Target, the bacterial tRNA threonylcarbamoyladenosine biosynthesis protein TsaE: MTPFPRQHILPDEAGTMRLGAALAKGARGGDVLCLYGDLGAGKSVLARAYIRALCGADTEVPSPTFTLMQYYEAPKFDIIHADLYRLETLEEIIEIGLEERFDDALTLIEWPQRLGALLPAARLDISLTIDNDGSRLVRLVPHGQSWEGRCEHQ

Starting nanobody (VHH): QVQLVESGGGLVQAGGSLRLSCAASGFTISVWRMEWYRQAPGKEREGVALSEPNGHGTRYADSVKGRFTISRDNAKNTVYLQMNSLKPEDTAVYYCNVVRPKGRRRFRNYWGQGTQVTVSA

A model of the two together, with the target as the first chain:
Amino acid sequence: MTPFPRQHILPDEAGTMRLGAALAKGARGGDVLCLYGDLGAGKSVLARAYIRALCGADTEVPSPTFTLMQYYEAPKFDIIHADLYRLETLEEIIEIGLEERFDDALTLIEWPQRLGALLPAARLDISLTIDNDGSRLVRLVPHGQSWEGRCEHQ
Amino acid sequence: QVQLVESGGGLVQAGGSLRLSCAASGFTISVWRMEWYRQAPGKEREGVALSEPNGHGTRYADSVKGRFTISRDNAKNTVYLQMNSLKPEDTAVYYCNVVRPKGRRRFRNYWGQGTQVTVSA
Repeated sequence: MTPFPRQHILPDEAGTMRLGAALAKGARGGDVLCLYGDLGAGKSVLARAYIRALCGADTEVPSPTFTLMQYYEAPKFDIIHADLYRLETLEEIIEIGLEERFDDALTLIEWPQRLGALLPAARLDISLTIDNDGSRLVRLVPHGQSWEGRCEHQ
Repeated sequence: QVQLVESGGGLVQAGGSLRLSCAASGFTISVWRMEWYRQAPGKEREGVALSEPNGHGTRYADSVKGRFTISRDNAKNTVYLQMNSLKPEDTAVYYCNVVRPKGRRRFRNYWGQGTQVTVSA
């Protein structure tokens, strides 16, 4: 498995989809992917492509902004797609039980800033930005021993 | 064994109302979050409304707040979506959804077949 580059400049939304699908090839239960970026930056586009790569191209992947957490059945583990934008307190985050699944599910988290002290030490931070010309800058920052060798050094 | 069957869709003029039903079988809705989604042609399926179990509340997408109301009848094992002040933008297939255990610490989405709502100008 070739390590992923830490920076990607993508021309369009289809590039974001291809990156999501490529990242999914290395997926493991217990992985936590933290998606950063403003509304419209492509967090849900990347997450949808990731989920469909593992669960099937026809999988319905609605935005979890409204429902907070969505579950998907991959062959060896559940995928949880969460959007924490609407949650304001740590008690609210604990009540939905997301952190209880970090040990066995694969978790895709939009607006991970809300986690505070619950942010797991082992994770991949993915930051998405759209430039004025419509291109996308995506940065990957791995954290923890489980991510060693999965991204290029720098 | 788990089935969700939506009904009540149809053609209605803008400004009109419809009430959708989701009849559930194979499980008891009272302890599960029940959700309504919709999908317009060429678009991704989107959440519309949800009802938490045991009276713990409801939530609505911003585009339907104040116009749509989700409710339950636990005795009939049925969830409803009352849609008022309908707009052409509400035209879609509407789906009912529940997430339930499939095994130890594993969950599965169950979807109904959908019911078409068409709002004419």

The site on TsaE comprised the strand residues Gln70 to Ala74, Phe77 and Asp78, a loop stretch from Glu60 to Leu68, and a largely acidic patch formed by Glu100, Arg101, Asp103 and Asp104. The nanobody's CDR3 lay against the strands and the patch, while CDR2 and the framework met the loop. Numbering is sequential along each chain and follows no antibody scheme.

All structures and binding outcomes here were computed by a model, not measured. Each variant was built on and compared with the reference, the best design up to that point. Replacements always refer to the nanobody.

## Variant 1

The first variant, p.Phe107Met + p.Asn109His, altered CDR3. Phe107 had rested on target Tyr71 and made a backbone hydrogen bond to Asp78, while Asn109 had hydrogen-bonded to the Tyr71 backbone. Predicted affinity fell, and the starting design remained the reference.

Met107 kept the same contacts, and His109 added packing on Tyr71 and a hydrogen bond to target Gln70. The contacts do not explain the decline, though an aromatic ring at 107 may suit Tyr71 better than a flexible chain.

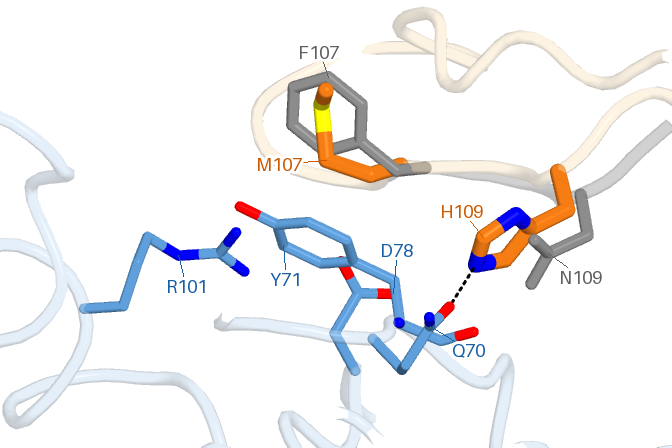
Close-up of p.Phe107Met + p.Asn109His with target Gln70, Tyr71, Asp78 and Arg101, showing old side chains in gray, new ones in orange and target residues in blue. Here and below, any dashes link polar atoms that lie close in one sampled model; the text counts only contacts that most of the models share.

## Variant 2

In p.Leu50Ile + p.Lys102Thr, the outgoing CDR2 leucine had packed against target Phe66 and Thr67, and the CDR3 lysine had formed a salt bridge with Glu73. This variant was predicted to bind more tightly and became the reference.

Ile50 kept the leucine's partners, and Thr102 lay against Glu73 with a hydrogen bond. Nanobody Tyr37 gained packing on target Thr67, and Trp111 on Pro62, while Arg33 lost its bond to the Thr67 backbone. A closer fit on the loop may have helped, but neither replacement was tested alone.

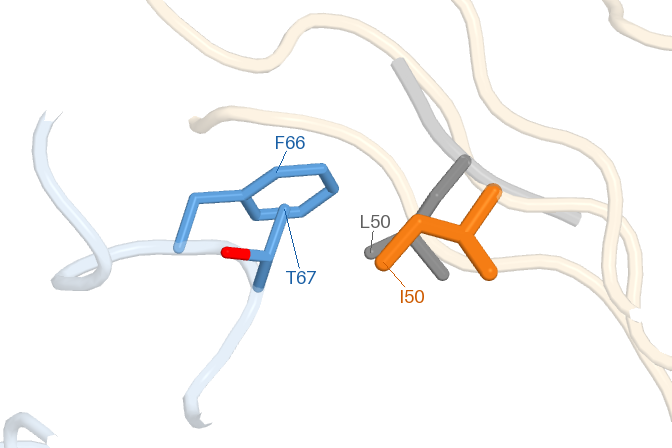
The p.Leu50Ile replacement beside target Phe66 and Thr67.

## Variant 3

Next came p.Ile50Leu + p.Thr102Leu, exchanging the isoleucine on target Phe66 and Thr67 and the threonine bonded to Glu73. The pair was predicted to be deleterious and was dropped.

Leu102 still touched Glu73 but could not hydrogen-bond to it. Nanobody Arg33 recovered its bond to target Thr67, while Tyr37 lost its packing there. Either the missing hydroxyl or the altered loop packing could have been responsible.

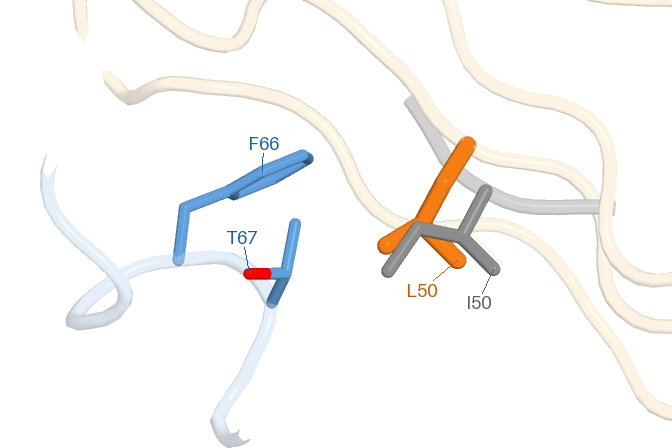
Target Phe66 and Thr67 around p.Ile50Leu.

## Variant 4

With p.Thr102Leu + p.Arg106Lys, the hydroxyl facing target Glu73 was removed along with a CDR3 arginine. Arg106 had hydrogen-bonded to the target's Ala74 backbone, packed on Phe77 and Asp78, and formed a salt bridge with Asp78. Predicted affinity fell sharply.

Leu102 only grazed Glu73, and Lys106 kept just faint contacts. Lysine preserves the charge, but probably could not bridge a backbone carbonyl and a carboxylate as arginine's broad guanidinium group can.

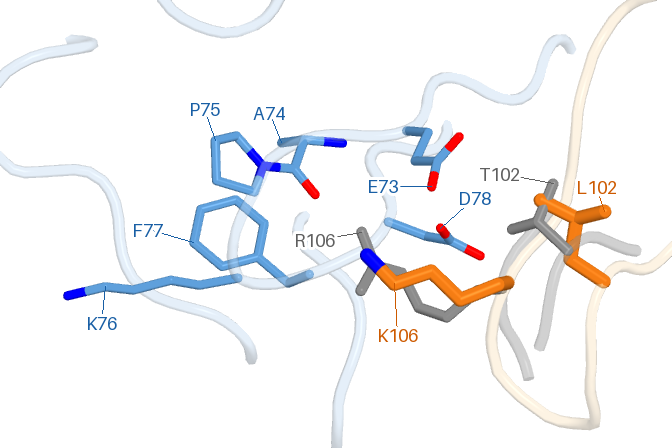
View of p.Thr102Leu + p.Arg106Lys with target residues Glu73 to Asp78.

## Variant 5

The replacements p.Thr102His + p.Arg105Phe removed the same threonine and another CDR3 arginine. Arg105 had formed salt bridges with target Asp103 and Asp104 and a hydrogen bond to the Glu100 backbone. It had also packed on Arg101, despite their like charges, and bonded to it through its own backbone. The result was expected to be a much weaker binder.

His102 hardly reached Glu73, and Phe105 only brushed target Asp78 and Arg101. An uncharged ring probably offered the acidic patch little, although the lost bond at 102 may have contributed.

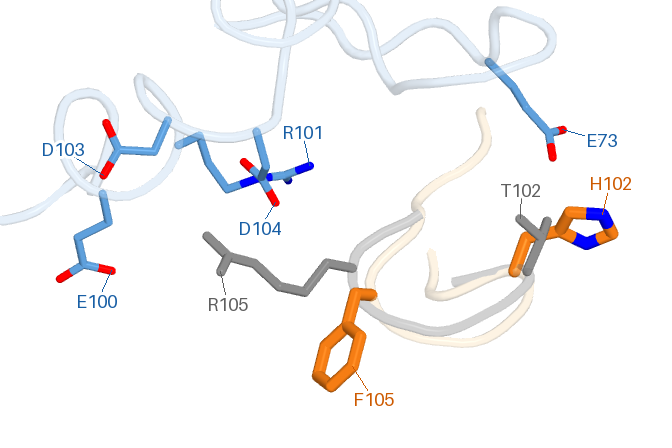
Target Glu73, Glu100, Arg101, Asp103 and Asp104 near p.Thr102His + p.Arg105Phe.

## Variant 6

In p.Gly47Thr + p.Arg105Tyr, a framework glycine at the fringe of target Phe66 and Thr67 was replaced together with the arginine in the acidic patch. The combination was predicted to be strongly deleterious.

No reliable binding pose emerged, so new contacts could not be read. Loss of the salt bridges was a plausible cause, as was crowding by a side chain at 47.

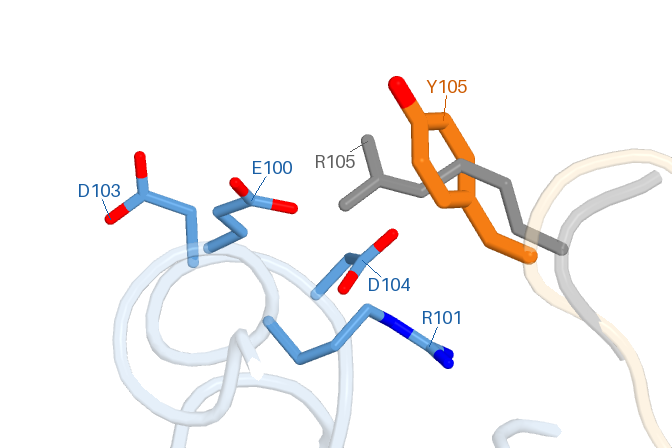
The p.Arg105Tyr replacement with target Glu100, Arg101, Asp103 and Asp104.

## Variant 7

The pairing p.Ile50Leu + p.Arg106Lys changed the residue on target Phe66 and Thr67 and the arginine spanning Ala74 and Asp78. It was predicted to bind far more weakly.

Leu50 kept its packing, but Lys106 scarcely met Asp78. Nanobody Thr102 lost its hydrogen bond to target Glu73, and Phe107 its backbone bond to Asp78, suggesting that Arg106 helped seat its neighbours. Variants 4 and 7 shared the lysine, and their other replacements had cost less together in variant 3, which pointed to position 106.

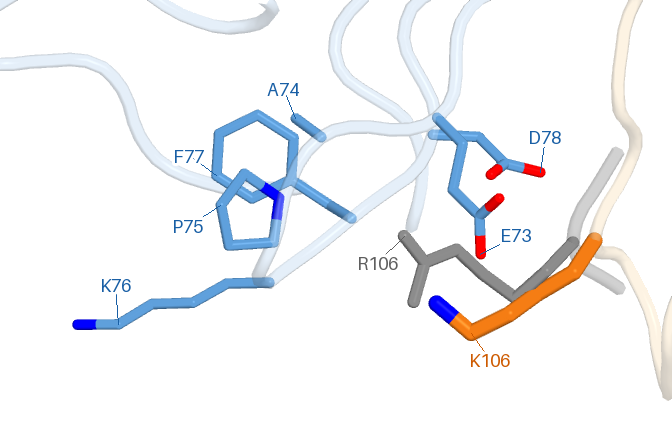
Close-up of p.Arg106Lys against target residues Glu73 to Asp78.

## Variant 8

Adjacent arginines were exchanged in p.Arg105Tyr + p.Arg106Lys, the first having engaged target Asp103 and Asp104, the second Ala74, Phe77 and Asp78. Predicted affinity dropped steeply.

The model could not place the nanobody with confidence, probably because CDR3 had lost its hold on both acidic sites.

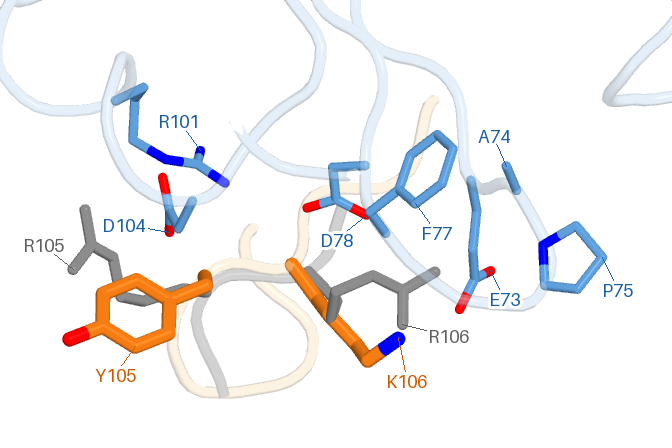
View of p.Arg105Tyr + p.Arg106Lys with target residues including Phe77, Asp78, Arg101 and Asp104.

## Variant 9

In CDR3, p.Arg106Asn + p.Arg108Thr replaced the salt-bridge partners of target Asp78 and Glu73, respectively. A far weaker binder was expected from this pair.

The pose was again uncertain. Short, neutral side chains presumably lacked the reach and charge for these carboxylates, but their separate effects were unknown.

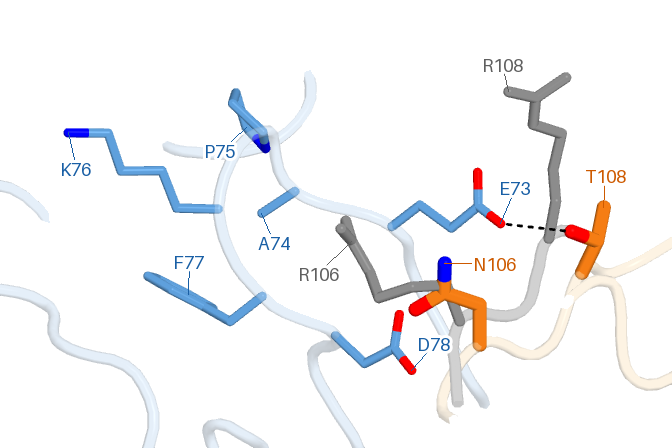
Target residues Glu73 to Asp78 beside p.Arg106Asn + p.Arg108Thr.

## Variant 10

The variant p.Val48Tyr + p.Arg105Ile changed a framework valine in marginal contact with target Phe66, and the arginine paired with Asp103 and Asp104. It was predicted to bind much more weakly, leaving variant 2 as the reference.

Tyr48 stayed peripheral. Ile105 retained the backbone bond to target Arg101 and packed on Asp104, but the salt bridges and the Glu100 bond disappeared. Hydrophobic contact appeared to be a poor substitute for charge pairing here.

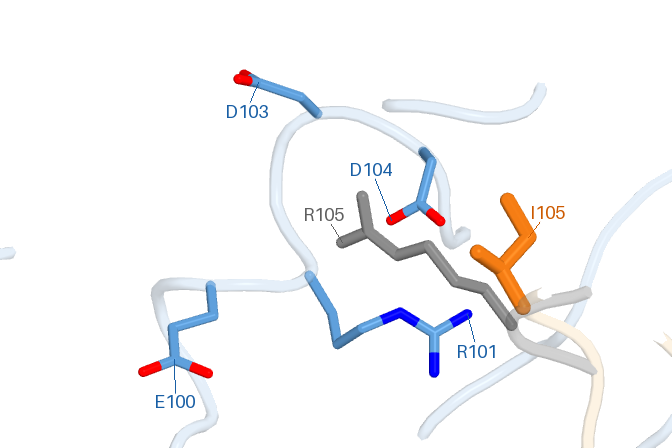
The p.Arg105Ile replacement among target Glu100, Arg101, Asp103 and Asp104.

## Variant 11

In p.Phe107Tyr + p.Asn109Ser, the ring on target Tyr71 acquired a hydroxyl, and the residue bonded to the Tyr71 backbone was shortened. Predicted affinity rose, and both replacements entered the reference.

Tyr107 preserved the Tyr71 packing and the backbone bond to target Asp78, whereas Ser109 lost the asparagine's hydrogen bond. The contacts left the gain unexplained, although the result was consistent with a preference for an aromatic residue at 107.

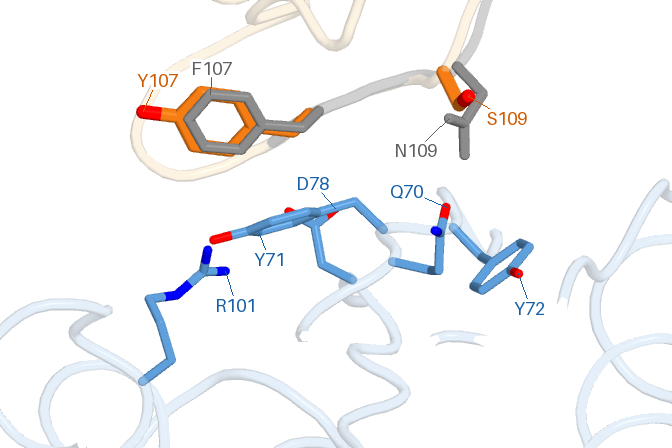
Close-up of p.Phe107Tyr + p.Asn109Ser with target Gln70, Tyr71, Tyr72, Asp78 and Arg101.

## Variant 12

Both residues changed by p.Val48Leu + p.Ser109Thr had touched the target only lightly, the valine at Phe66 and the serine at Tyr71. The pair was predicted to be beneficial and was carried forward as the reference.

Thr109 restored the hydrogen bond to the Tyr71 backbone, perhaps because its branched side chain held the hydroxyl in place. Leu48 remained marginal, and nanobody Arg45 lost a backbone bond to target Ser63. The restored bond was a plausible source of the gain, though a contribution from Leu48 could not be excluded.

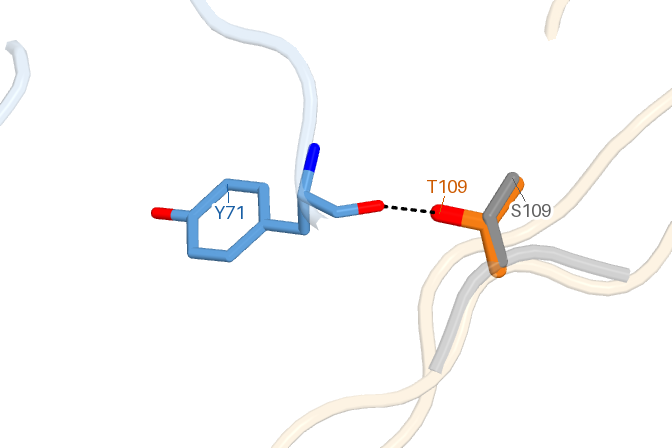
The p.Ser109Thr replacement next to target Tyr71.

## Variant 13

With p.Arg106Ile + p.Arg108Lys, the arginine linking target Ala74, Phe77 and Asp78 was exchanged, as was the one packed against and ion-paired with Glu73. Predicted affinity fell by a large margin.

Ile106 packed on Glu73 and Phe77 without polar bonds, Lys108 made only slight contact with Glu73, and nanobody Thr102 lost its packing there. Neither greasy bulk nor a simple positive charge seemed to reproduce the arginines' interactions.

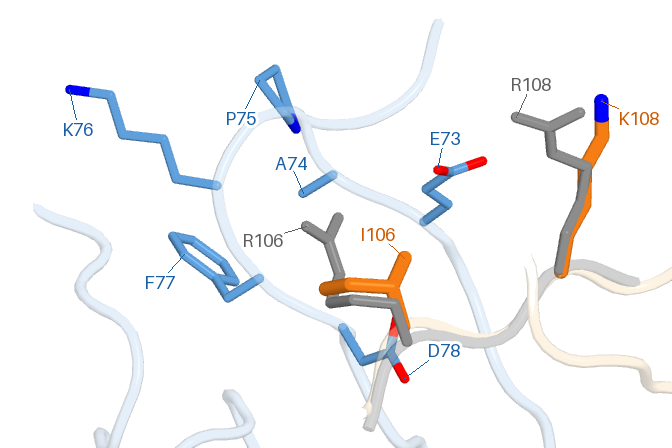
View of p.Arg106Ile + p.Arg108Lys along target residues Glu73 to Asp78.

## Variant 14

The replacements p.Ile50Trp + p.Arg106Asp enlarged the residue on target Phe66 and Thr67 and reversed the charge facing Asp78. This design was expected to be a much weaker binder.

It yielded no trustworthy pose. Aspartate would probably repel Asp78, and tryptophan may have been too bulky for the loop.

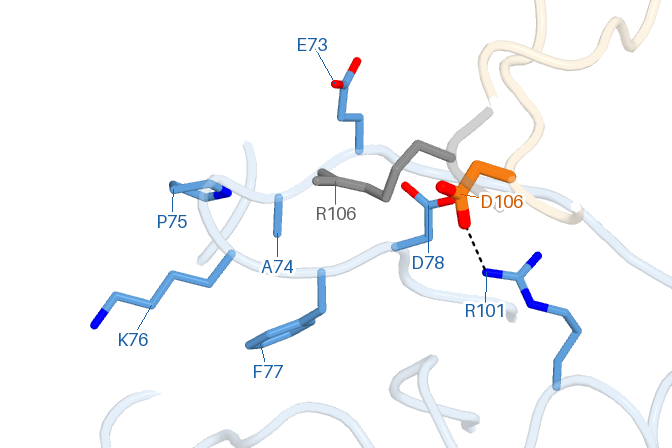
The p.Arg106Asp replacement with target residues Glu73 to Asp78 and Arg101.

## Variant 15

In p.Ile50Leu + p.Arg106Asn, leucine returned to the position on target Phe66 and Thr67, and an amide replaced the arginine paired with Asp78. The change was predicted to be highly deleterious.

No dependable complex was obtained. Since Leu50 had been compatible with a defined pose earlier, the loss of Arg106 was the likelier cause.

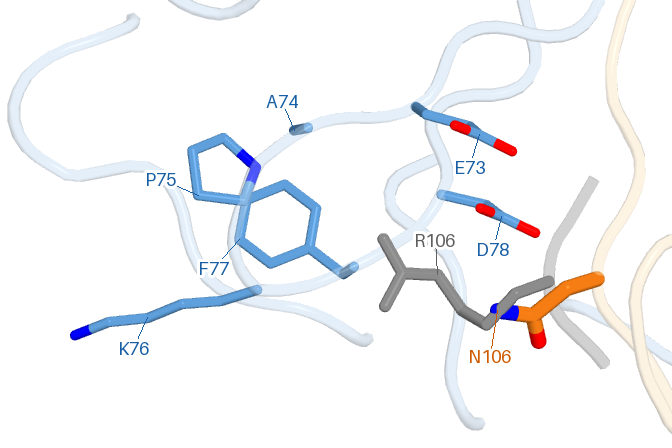
Target residues Glu73 to Asp78 around p.Arg106Asn.

## What the predictions favored

The best design was variant 12, which was predicted to bind far more tightly than the start and had a confidently modelled interface. It carried p.Val48Leu + p.Leu50Ile + p.Lys102Thr + p.Phe107Tyr + p.Asn109Thr.

Final sequence: QVQLVESGGGLVQAGGSLRLSCAASGFTISVWRMEWYRQAPGKEREGLAISEPNGHGTRYADSVKGRFTISRDNAKNTVYLQMNSLKPEDTAVYYCNVVRPTGRRRYRTYWGQGTQVTVSA

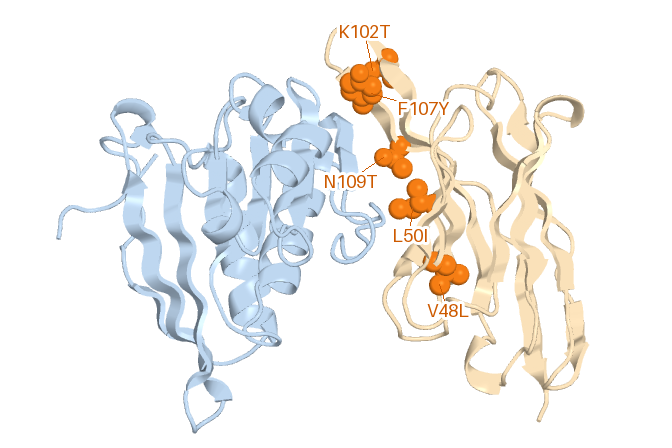
The whole final complex, with the target in pale blue, the nanobody in pale orange and side chains that differ from the start as orange spheres.

Above all, the predictions favored arginine at nanobody positions 105 and 106, the first for target Asp103 and Asp104 and the second for Ala74, Phe77 and Asp78. Every variant that replaced either suffered a large predicted loss, although each also carried a second replacement. Arg108 on target Glu73 appeared worth keeping, but was only ever changed together with Arg106.

Around these, the favored design placed an aromatic residue at 107 on target Tyr71, and small hydroxyl-bearing threonines at 102 and 109 for Glu73 and the Tyr71 backbone. A medium-sized aliphatic residue, isoleucine, sat at 50 on target Phe66 and Thr67. Nanobody Tyr37, Glu44, Arg45, Arg59, Val99 and Trp111 supplied further contacts and were never varied.

The predictions argued against aromatic or aliphatic residues at 105, and against neutral or acidic residues, or even lysine, at 106. More tentatively, they disfavored leucine or histidine at 102.